Biochemist: How does a nanobody grip a surface where greasy side chains lie among charges of both signs? That is the problem at this site on the bacterial large ribosomal subunit protein uL22.

The target sequence is: MTATAALRHLRMSPRKLRPLCNEVRGKKVGDAVSFLMACRRKAAVPLLKLVRSAVANADRKGGVDVDNLYIRELLCDQGVTMKRWLTRAKGSASPILKRSSHLKVVLDEFTQ

The starting nanobody is: QVQLVESGGGLVQPGGSLRLSCAASGFALRKVLSSWVRQAPGEGFEWVSSISPSGRTRDGDSAKGRFTTSRDDAKNTLYLQMSNLQPEDTGVYYCATFSFSPDSDDFGSWGQGTQVTVSS

The predicted pose of the binder on its target:
Amino acid sequence: MTATAALRHLRMSPRKLRPLCNEVRGKKVGDAVSFLMACRRKAAVPLLKLVRSAVANADRKGGVDVDNLYIRELLCDQGVTMKRWLTRAKGSASPILKRSSHLKVVLDEFTQ
Amino acid sequence: QVQLVESGGGLVQPGGSLRLSCAASGFALRKVLSSWVRQAPGEGFEWVSSISPSGRTRDGDSAKGRFTTSRDDAKNTLYLQMSNLQPEDTGVYYCATFSFSPDSDDFGSWGQGTQVTVSS
């Protein structure tokens, strides 16, 4: 049995998310949550939300023990990049890029 | 009002033992993932151990064989029994919780921490 969740159009660069995704991919849910809580980085917040949503989806199917779930897949794709302009001296402007991300997690059960 | 209060820290000699407590109020520990996390001076946070809502414990690498996490649901208190303490175990120990409930606006709570110092 599998459960999924996605978080689209996250206003955070994939560069900040992917290191944490790589650290928790394949981990049991409890271990992943403990790691993310301890790291105290801003990028951990959306990952914790994503995992919590996937666990809630698994729980709706009934009979699921969180201790038996692990992160089978965790994808971090680049989303839309928006430009904003910073005005400089003498009337020139420089672009500021605001990157976004799409996250998807797949949880699966493992045998006890 | 949600609150976590750690206690039981102190100064101990190498090889010694301590038991930390984390008293929770405003919510039931049996409904959350509860963790012990530590921070050595000048370092980041390190996960020590966790106990799931069902009571299953998981230990970080630094805790294996020396530390035992338990929970008393009647007292709504989380415990960390530490043995064979070494100077590298020195730091501030926090209890932290994570709620899997989708109704929560936050993930959980952190306590203020209790200092553990291992020195001869």

Structural biologist: It has to cover hydrophobic helical surface while accommodating basic side chains and an acidic loop. All the structures and outcomes here are computed predictions, not measurements. Numbering runs sequentially along each chain, without an antibody scheme.

In the starting model, the binder's Leu33 in CDR1 and Phe98, Phe100 and Phe107 in CDR3 cover a patch that includes target Val29, Val33, Met37, Leu48 and Val55. The CDR3 backbone hydrogen-bonds to target Arg52, while CDR2 faces the loop around target Asp67. Each mutant is built on, and compared with, the best design so far, which we call the reference.

Biochemist: What does Ser54→Arg do in CDR2?

Structural biologist: It ranks higher and becomes the reference. Serine hydrogen-bonds to target Asp67, whereas arginine lies against target Asp65 and forms a salt bridge with it. That charge pairing probably explains the gain, which comes despite binder Phe100 losing contact with target Val33.

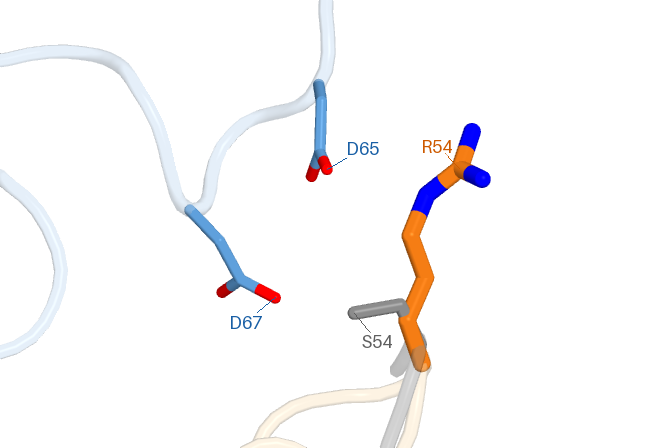
Ser54→Arg beside target Asp65 and Asp67, with the old side chain in gray, the new one in orange and target residues in blue. The close-ups each come from a single predicted structure, whose polar contacts are dashed; the text follows the consensus of the predictions, so the two can differ.

Biochemist: What about Arg54→Asn together with Ser101→Gln in CDR3?

Structural biologist: The pair ranks lower, so Arg54 stays. Asparagine hydrogen-bonds to target Asp65 and Asp67 but cannot make the salt bridge, while Gln101 keeps serine's backbone hydrogen bond to target Arg52. The lost charge is a plausible cause, though the substitutions are not separated.

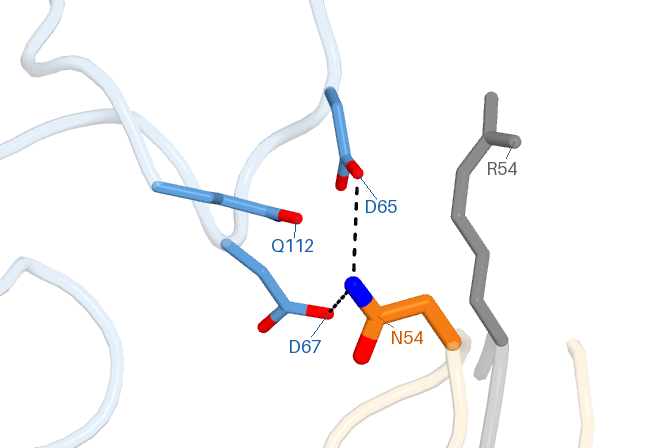
Arg54→Asn with target Asp65, Asp67 and Gln112.

Biochemist: And Phe107→Trp, in CDR3?

Structural biologist: The ranking hardly moves, and phenylalanine stays. Tryptophan keeps the contacts with target Lys49 and Arg52 but gives up target Val45 and Leu48, and binder Asp106 loses its backbone bond to target Arg52. New packing of binder Leu33 against target Gly30, and binder Phe100 against target Val33, may compensate.

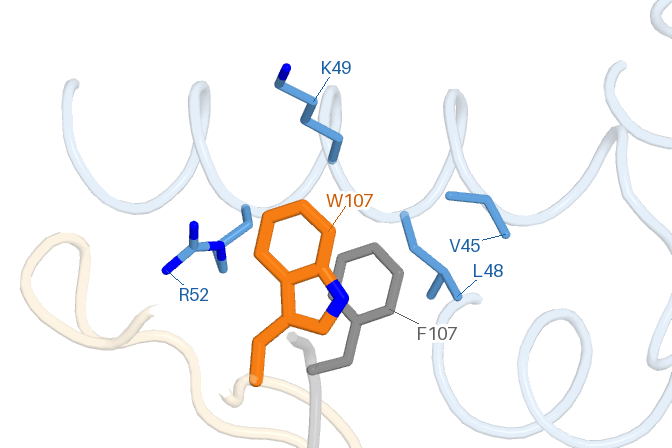
Phe107→Trp with target Val45, Leu48, Lys49 and Arg52.

Biochemist: How does Ser99→Lys fare in the same loop?

Structural biologist: It ranks about level and is not kept. Either side chain only grazes target Arg52, so the added charge probably has little to act on. Binder Ser101 loses its backbone bond to that arginine at no evident cost.

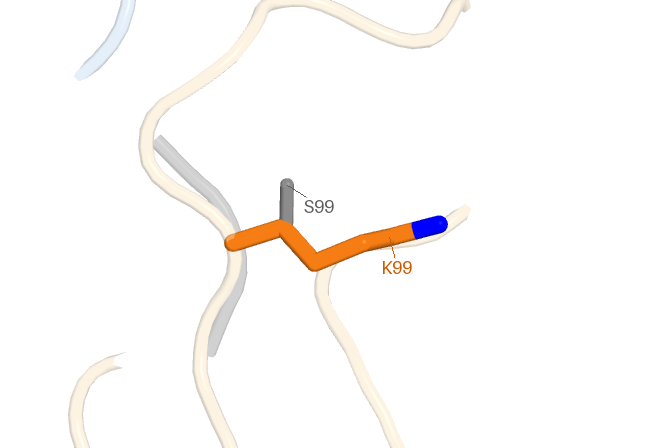
Ser99→Lys, with no target residue close enough to be drawn.

Biochemist: And the opposite charge, Ser99→Asp?

Structural biologist: Again the rank is essentially unchanged, and the reference stands. Aspartate could in principle pair with target Arg52, but like serine it scarcely reaches it. Binder Phe100 regains contact with target Val33, without apparent benefit.

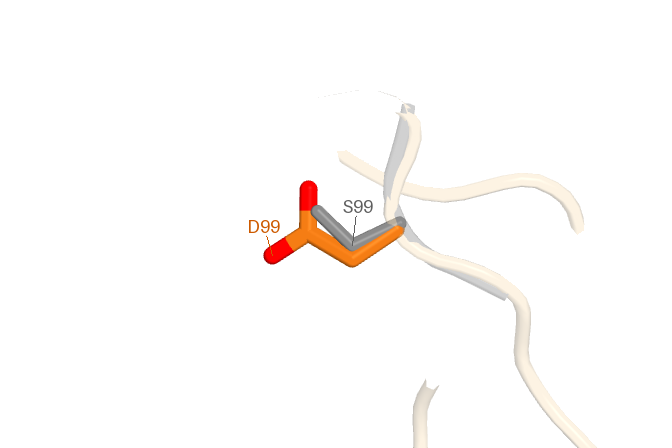
Ser99→Asp, with no target residue near enough to show.

Biochemist: What happens with Ser104→Phe, also in CDR3?

Structural biologist: This mutant ranks alongside the reference and is set aside. Both residues hydrogen-bond to target Arg52 through the backbone, which does not call for a particular side chain, and the ring finds no new partner.

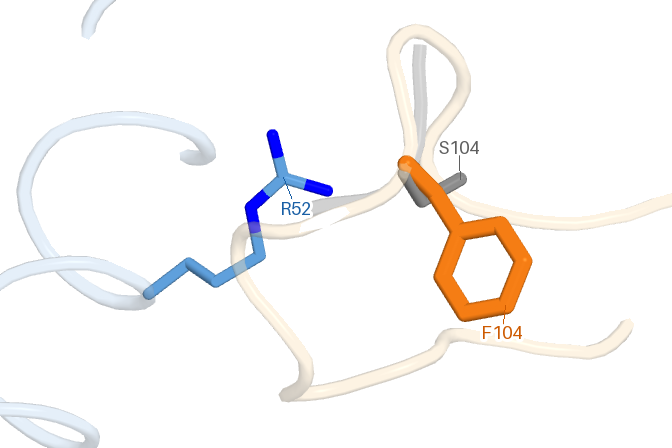
Ser104→Phe beside target Arg52.

Biochemist: In CDR1, what about Leu33→Gly?

Structural biologist: It ranks far lower, so leucine stays. Leu33 rests against target Val33, but the glycine mutant cannot be placed on the target with confidence, so its contacts are unknown. Removing the side chain may leave a hole in the hydrophobic interface, loosen the loop, or both.

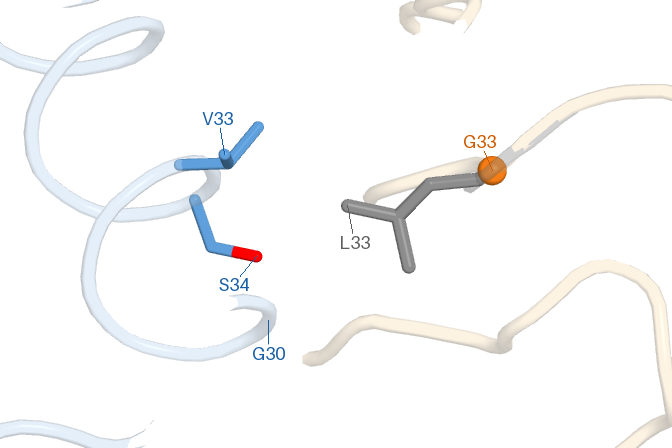
Leu33→Gly laid onto the reference pose, with target Gly30, Val33 and Ser34.

Biochemist: Back in CDR3, how does Phe107→Tyr compare?

Structural biologist: It ranks about the same and is not carried forward. Tyrosine keeps phenylalanine's contacts with target Val45, Leu48, Lys49 and Arg52 and adds target Met37. Binder Leu33 also gains target Gly30, but binder Phe98 and Asp106 lose their contacts with target Arg52. All the aromatic residues tried here seem to serve about equally.

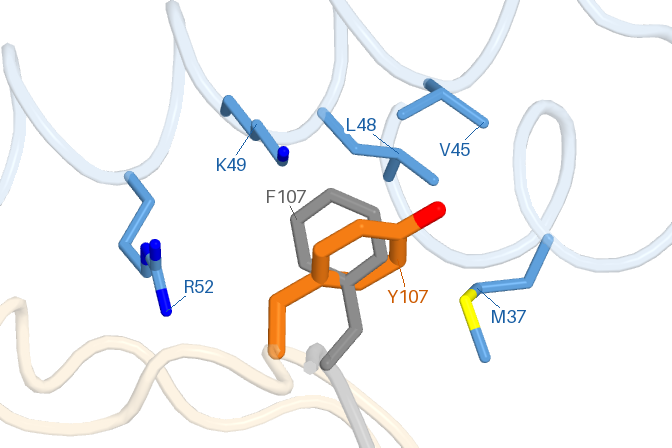
Phe107→Tyr with target Met37, Val45, Leu48, Lys49 and Arg52.

Biochemist: What of Ser35→Thr in CDR1 combined with Phe100→Tyr in CDR3?

Structural biologist: Together they rank higher, and both join Arg54 in the new reference. Ser35 only brushes target Ser34, and threonine, with its extra methyl, also brushes target Met37. Tyr100 covers target Val29, Val55 and Val66 just as phenylalanine does, and binder Arg58 gains contact with target Gly30. A snugger fit is possible, but these small shifts do not clearly explain the gain, and neither substitution can take the credit alone.

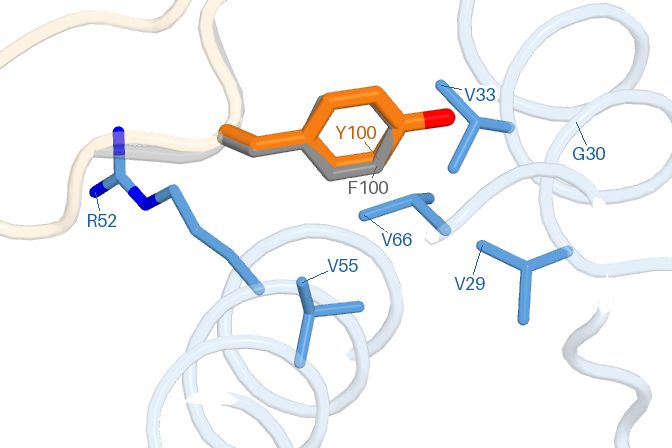
Phe100→Tyr among target Val29, Gly30, Val33, Arg52, Val55 and Val66.

Biochemist: How does Ser99→Asp behave on this background?

Structural biologist: It again leaves the rank about where it is, and serine stays. Position 99 remains at the fringe of target Arg52. Binder Arg58 loses its contact with target Lys28, and binder Ser101 its backbone bond to target Arg52, with no clear net effect.

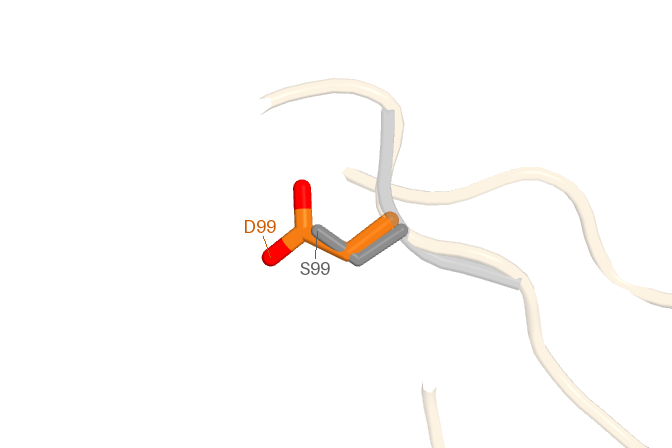
Ser99→Asp on the updated reference, with no target residue close enough to appear.

Biochemist: And Phe98→Trp with Pro102→Leu, both in CDR3?

Structural biologist: That mutant ranks far lower and is dropped. Tryptophan meets the same target residues as phenylalanine, namely Val33, Met37, Leu48 and Arg52. Leucine keeps proline's contact with target Ala56 and adds target Arg52, while binder Tyr100 loses target Val29. The contacts hardly account for so large a fall. The bigger ring may crowd the interface, or the loop may need proline's rigidity.

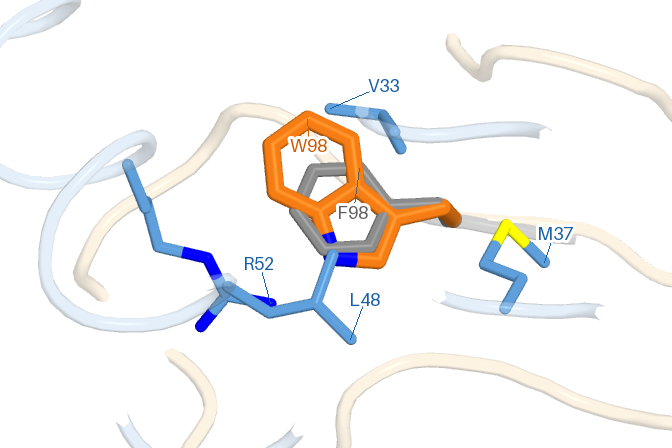
Phe98→Trp with target Val33, Met37, Leu48 and Arg52.

Biochemist: What comes of Leu33→Trp in CDR1 plus Ser99→Arg in CDR3?

Structural biologist: A much lower rank, so neither is kept. Tryptophan leaves leucine's partner, target Val33, for target Val29, Gly30, Val55 and Val66, largely the surface that binder Tyr100 covers. Other contacts rearrange too: target Ser34, for instance, hydrogen-bonds to binder Thr35 instead of Ser50. Arg99, like serine, only skims target Arg52. Since position 99 tolerates lysine and aspartate, I suspect tryptophan's bulk, though this pair cannot prove it.

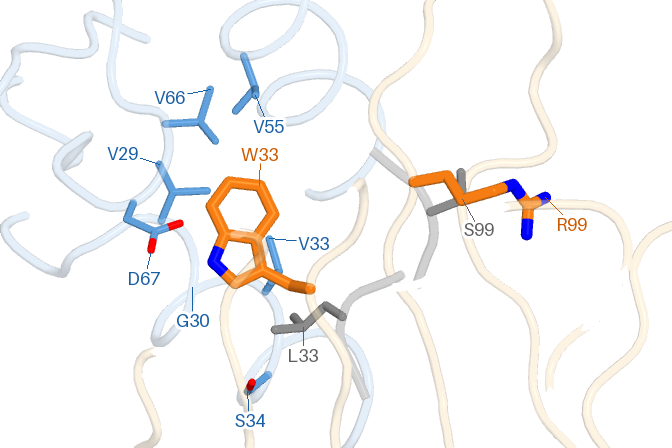
Leu33→Trp and Ser99→Arg with target Val29, Gly30, Val33, Ser34, Val55, Val66 and Asp67.

Biochemist: What about Ser101→Asp in CDR3?

Structural biologist: There is no real change in rank, and the reference holds. Aspartate makes the same backbone hydrogen bond to target Arg52 as serine, and its carboxylate gains no salt bridge. The main chain appears to be what matters here.

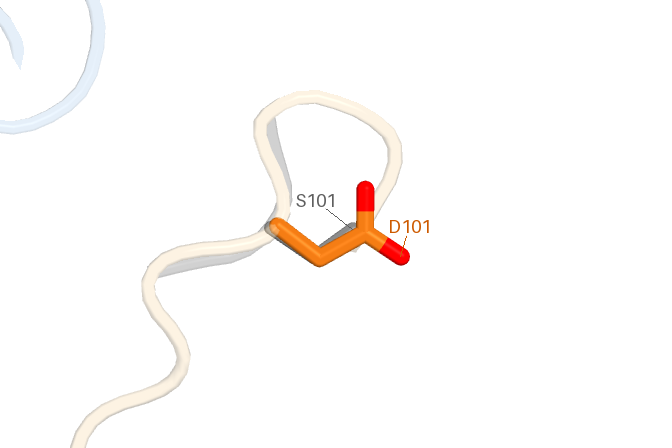
Ser101→Asp, with no target residue within drawing distance.

Biochemist: And the CDR3 pair Phe98→Arg and Pro102→Lys?

Structural biologist: It ranks far lower and is discarded. In the reference, Phe98 sits among target Val33, Met37, Leu48 and Arg52, and Pro102 against target Ala56. The mutant has no reliable modelled position. Burying charge on a hydrophobic patch next to an arginine is probably costly, and losing proline may add to that.

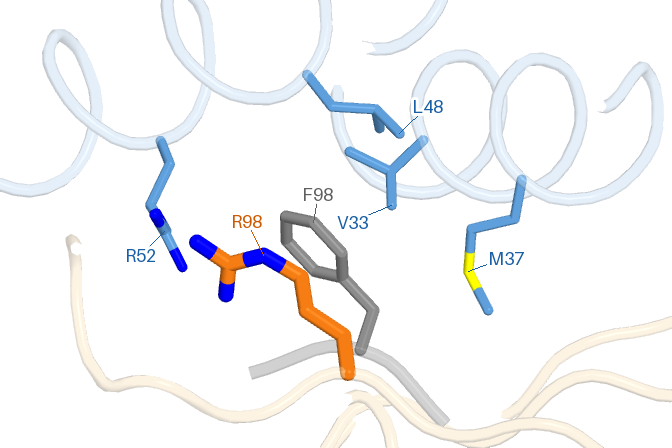
Phe98→Arg laid onto the reference pose, with target Val33, Met37, Leu48 and Arg52.

Biochemist: How about Thr35→Phe in CDR1 with Arg54→Phe in CDR2?

Structural biologist: These also rank far lower, leaving the reference as it is. Phe54 still touches target Asp65 but forfeits the salt bridge. Phe35 presses against target Met37, which threonine only brushes, while binder Trp47 loses target Asp31 and binder Ser50 its hydrogen bond to target Ser34. Lost charge pairing and crowding could both contribute, and a new salt bridge from binder Arg56 to target Asp67 evidently does not compensate.

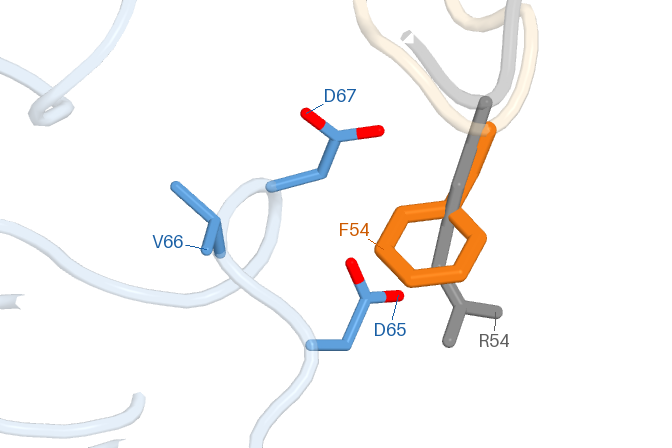
Arg54→Phe beside target Asp65, Val66 and Asp67.

Biochemist: What does Ser52→Lys do in CDR2?

Structural biologist: It sends the rank far lower, so serine stays. The serine hydroxyl hydrogen-bonds to target Asp67, whereas lysine lies against that residue without forming a salt bridge. Binder Arg56 loses its packing against the same aspartate, and binder Arg58 its packing against target Lys28 and Gly30. Lysine seems too long for this spot, however suitable its charge looks.

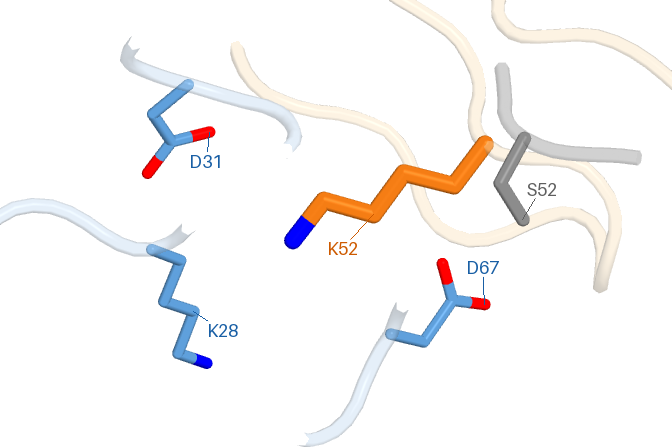
Ser52→Lys with target Lys28, Asp31 and Asp67.

Biochemist: And Arg58→Ser, in the same loop?

Structural biologist: This ranks higher, and Ser58 enters the reference. Arginine touches target Lys28 and Gly30, forms a salt bridge with target Asp31 and hydrogen-bonds to the backbone of target Asp67, but it also holds a positive charge close to that lysine. Serine simply hydrogen-bonds to target Asp31. Relief from repulsion, or from having to immobilize a long side chain, may outweigh the lost contacts.

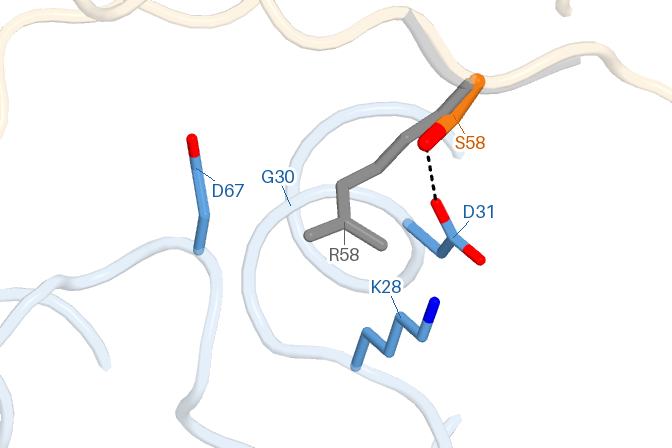
Arg58→Ser with target Lys28, Gly30, Asp31 and Asp67.

Biochemist: What about Arg54→Pro in CDR2 with Pro102→Tyr in CDR3?

Structural biologist: The combination ranks lower and is not adopted. Proline gives up the salt bridge to target Asp65 and scarcely reaches target Asp67. Tyr102 keeps the contact with target Ala56 and adds target Ser53, while binder Thr35 loses its packing against target Met37. The missing salt bridge fits the other results at position 54, but adding or removing a proline could also reshape either loop.

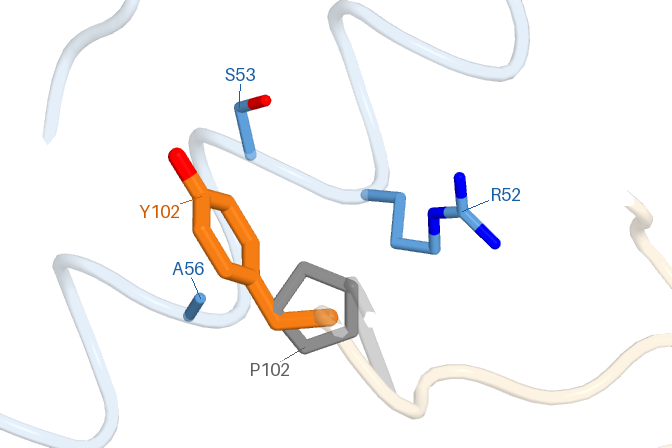
Pro102→Tyr with target Arg52, Ser53 and Ala56.

Biochemist: Which design is best overall?

Structural biologist: The one carrying Ser35→Thr, Ser54→Arg, Arg58→Ser and Phe100→Tyr. It ranks far higher than the start, and its interface is predicted with confidence.

Its sequence is: QVQLVESGGGLVQPGGSLRLSCAASGFALRKVLSTWVRQAPGEGFEWVSSISPRGRTSDGDSAKGRFTTSRDDAKNTLYLQMSNLQPEDTGVYYCATFSYSPDSDDFGSWGQGTQVTVSS

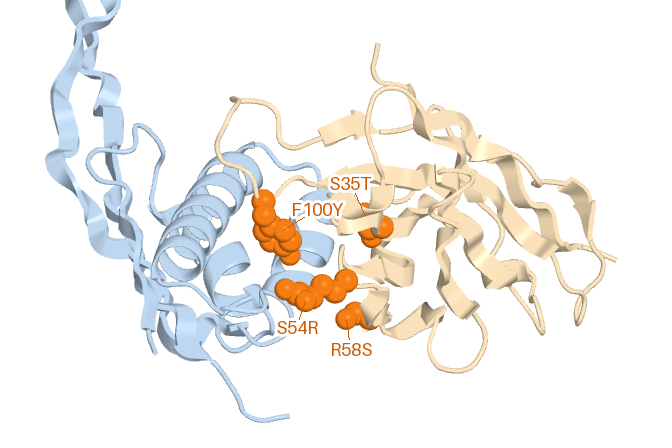
The whole final complex, with the target in pale blue, the binder in pale orange and the side chains that differ from the start as orange spheres.

Biochemist: So what does this target want from a binder?

Structural biologist: Over the helices, the predictions favor fitted hydrophobic cover from binder Leu33, Phe98 and Pro102, with an aromatic ring at 107. Tyr100 and Thr35 are favored as a pair. Framework residues Val37, Phe45, Trp47 and Trp110 extend the interface, though their preferences are untested.

In CDR2, they favor Arg54 reaching target Asp65, and small hydrogen-bonding side chains at 52 and 58, facing target Asp67 and Asp31 respectively. Binder positions 101 and 104 engage target Arg52 through the backbone and 99 hardly reaches it, so the single substitutions tried at those positions bring no predicted gain.

The predictions argue against glycine at 33, lysine at 52, and arginine at 58 beside target Lys28. Less certainly, because the evidence comes from paired substitutions, they disfavor large rings at 33 or 35 and the replacement of Arg54, Phe98 or Pro102. In these models, a side chain of suitable size and charge counts for more than one that merely touches more of the target.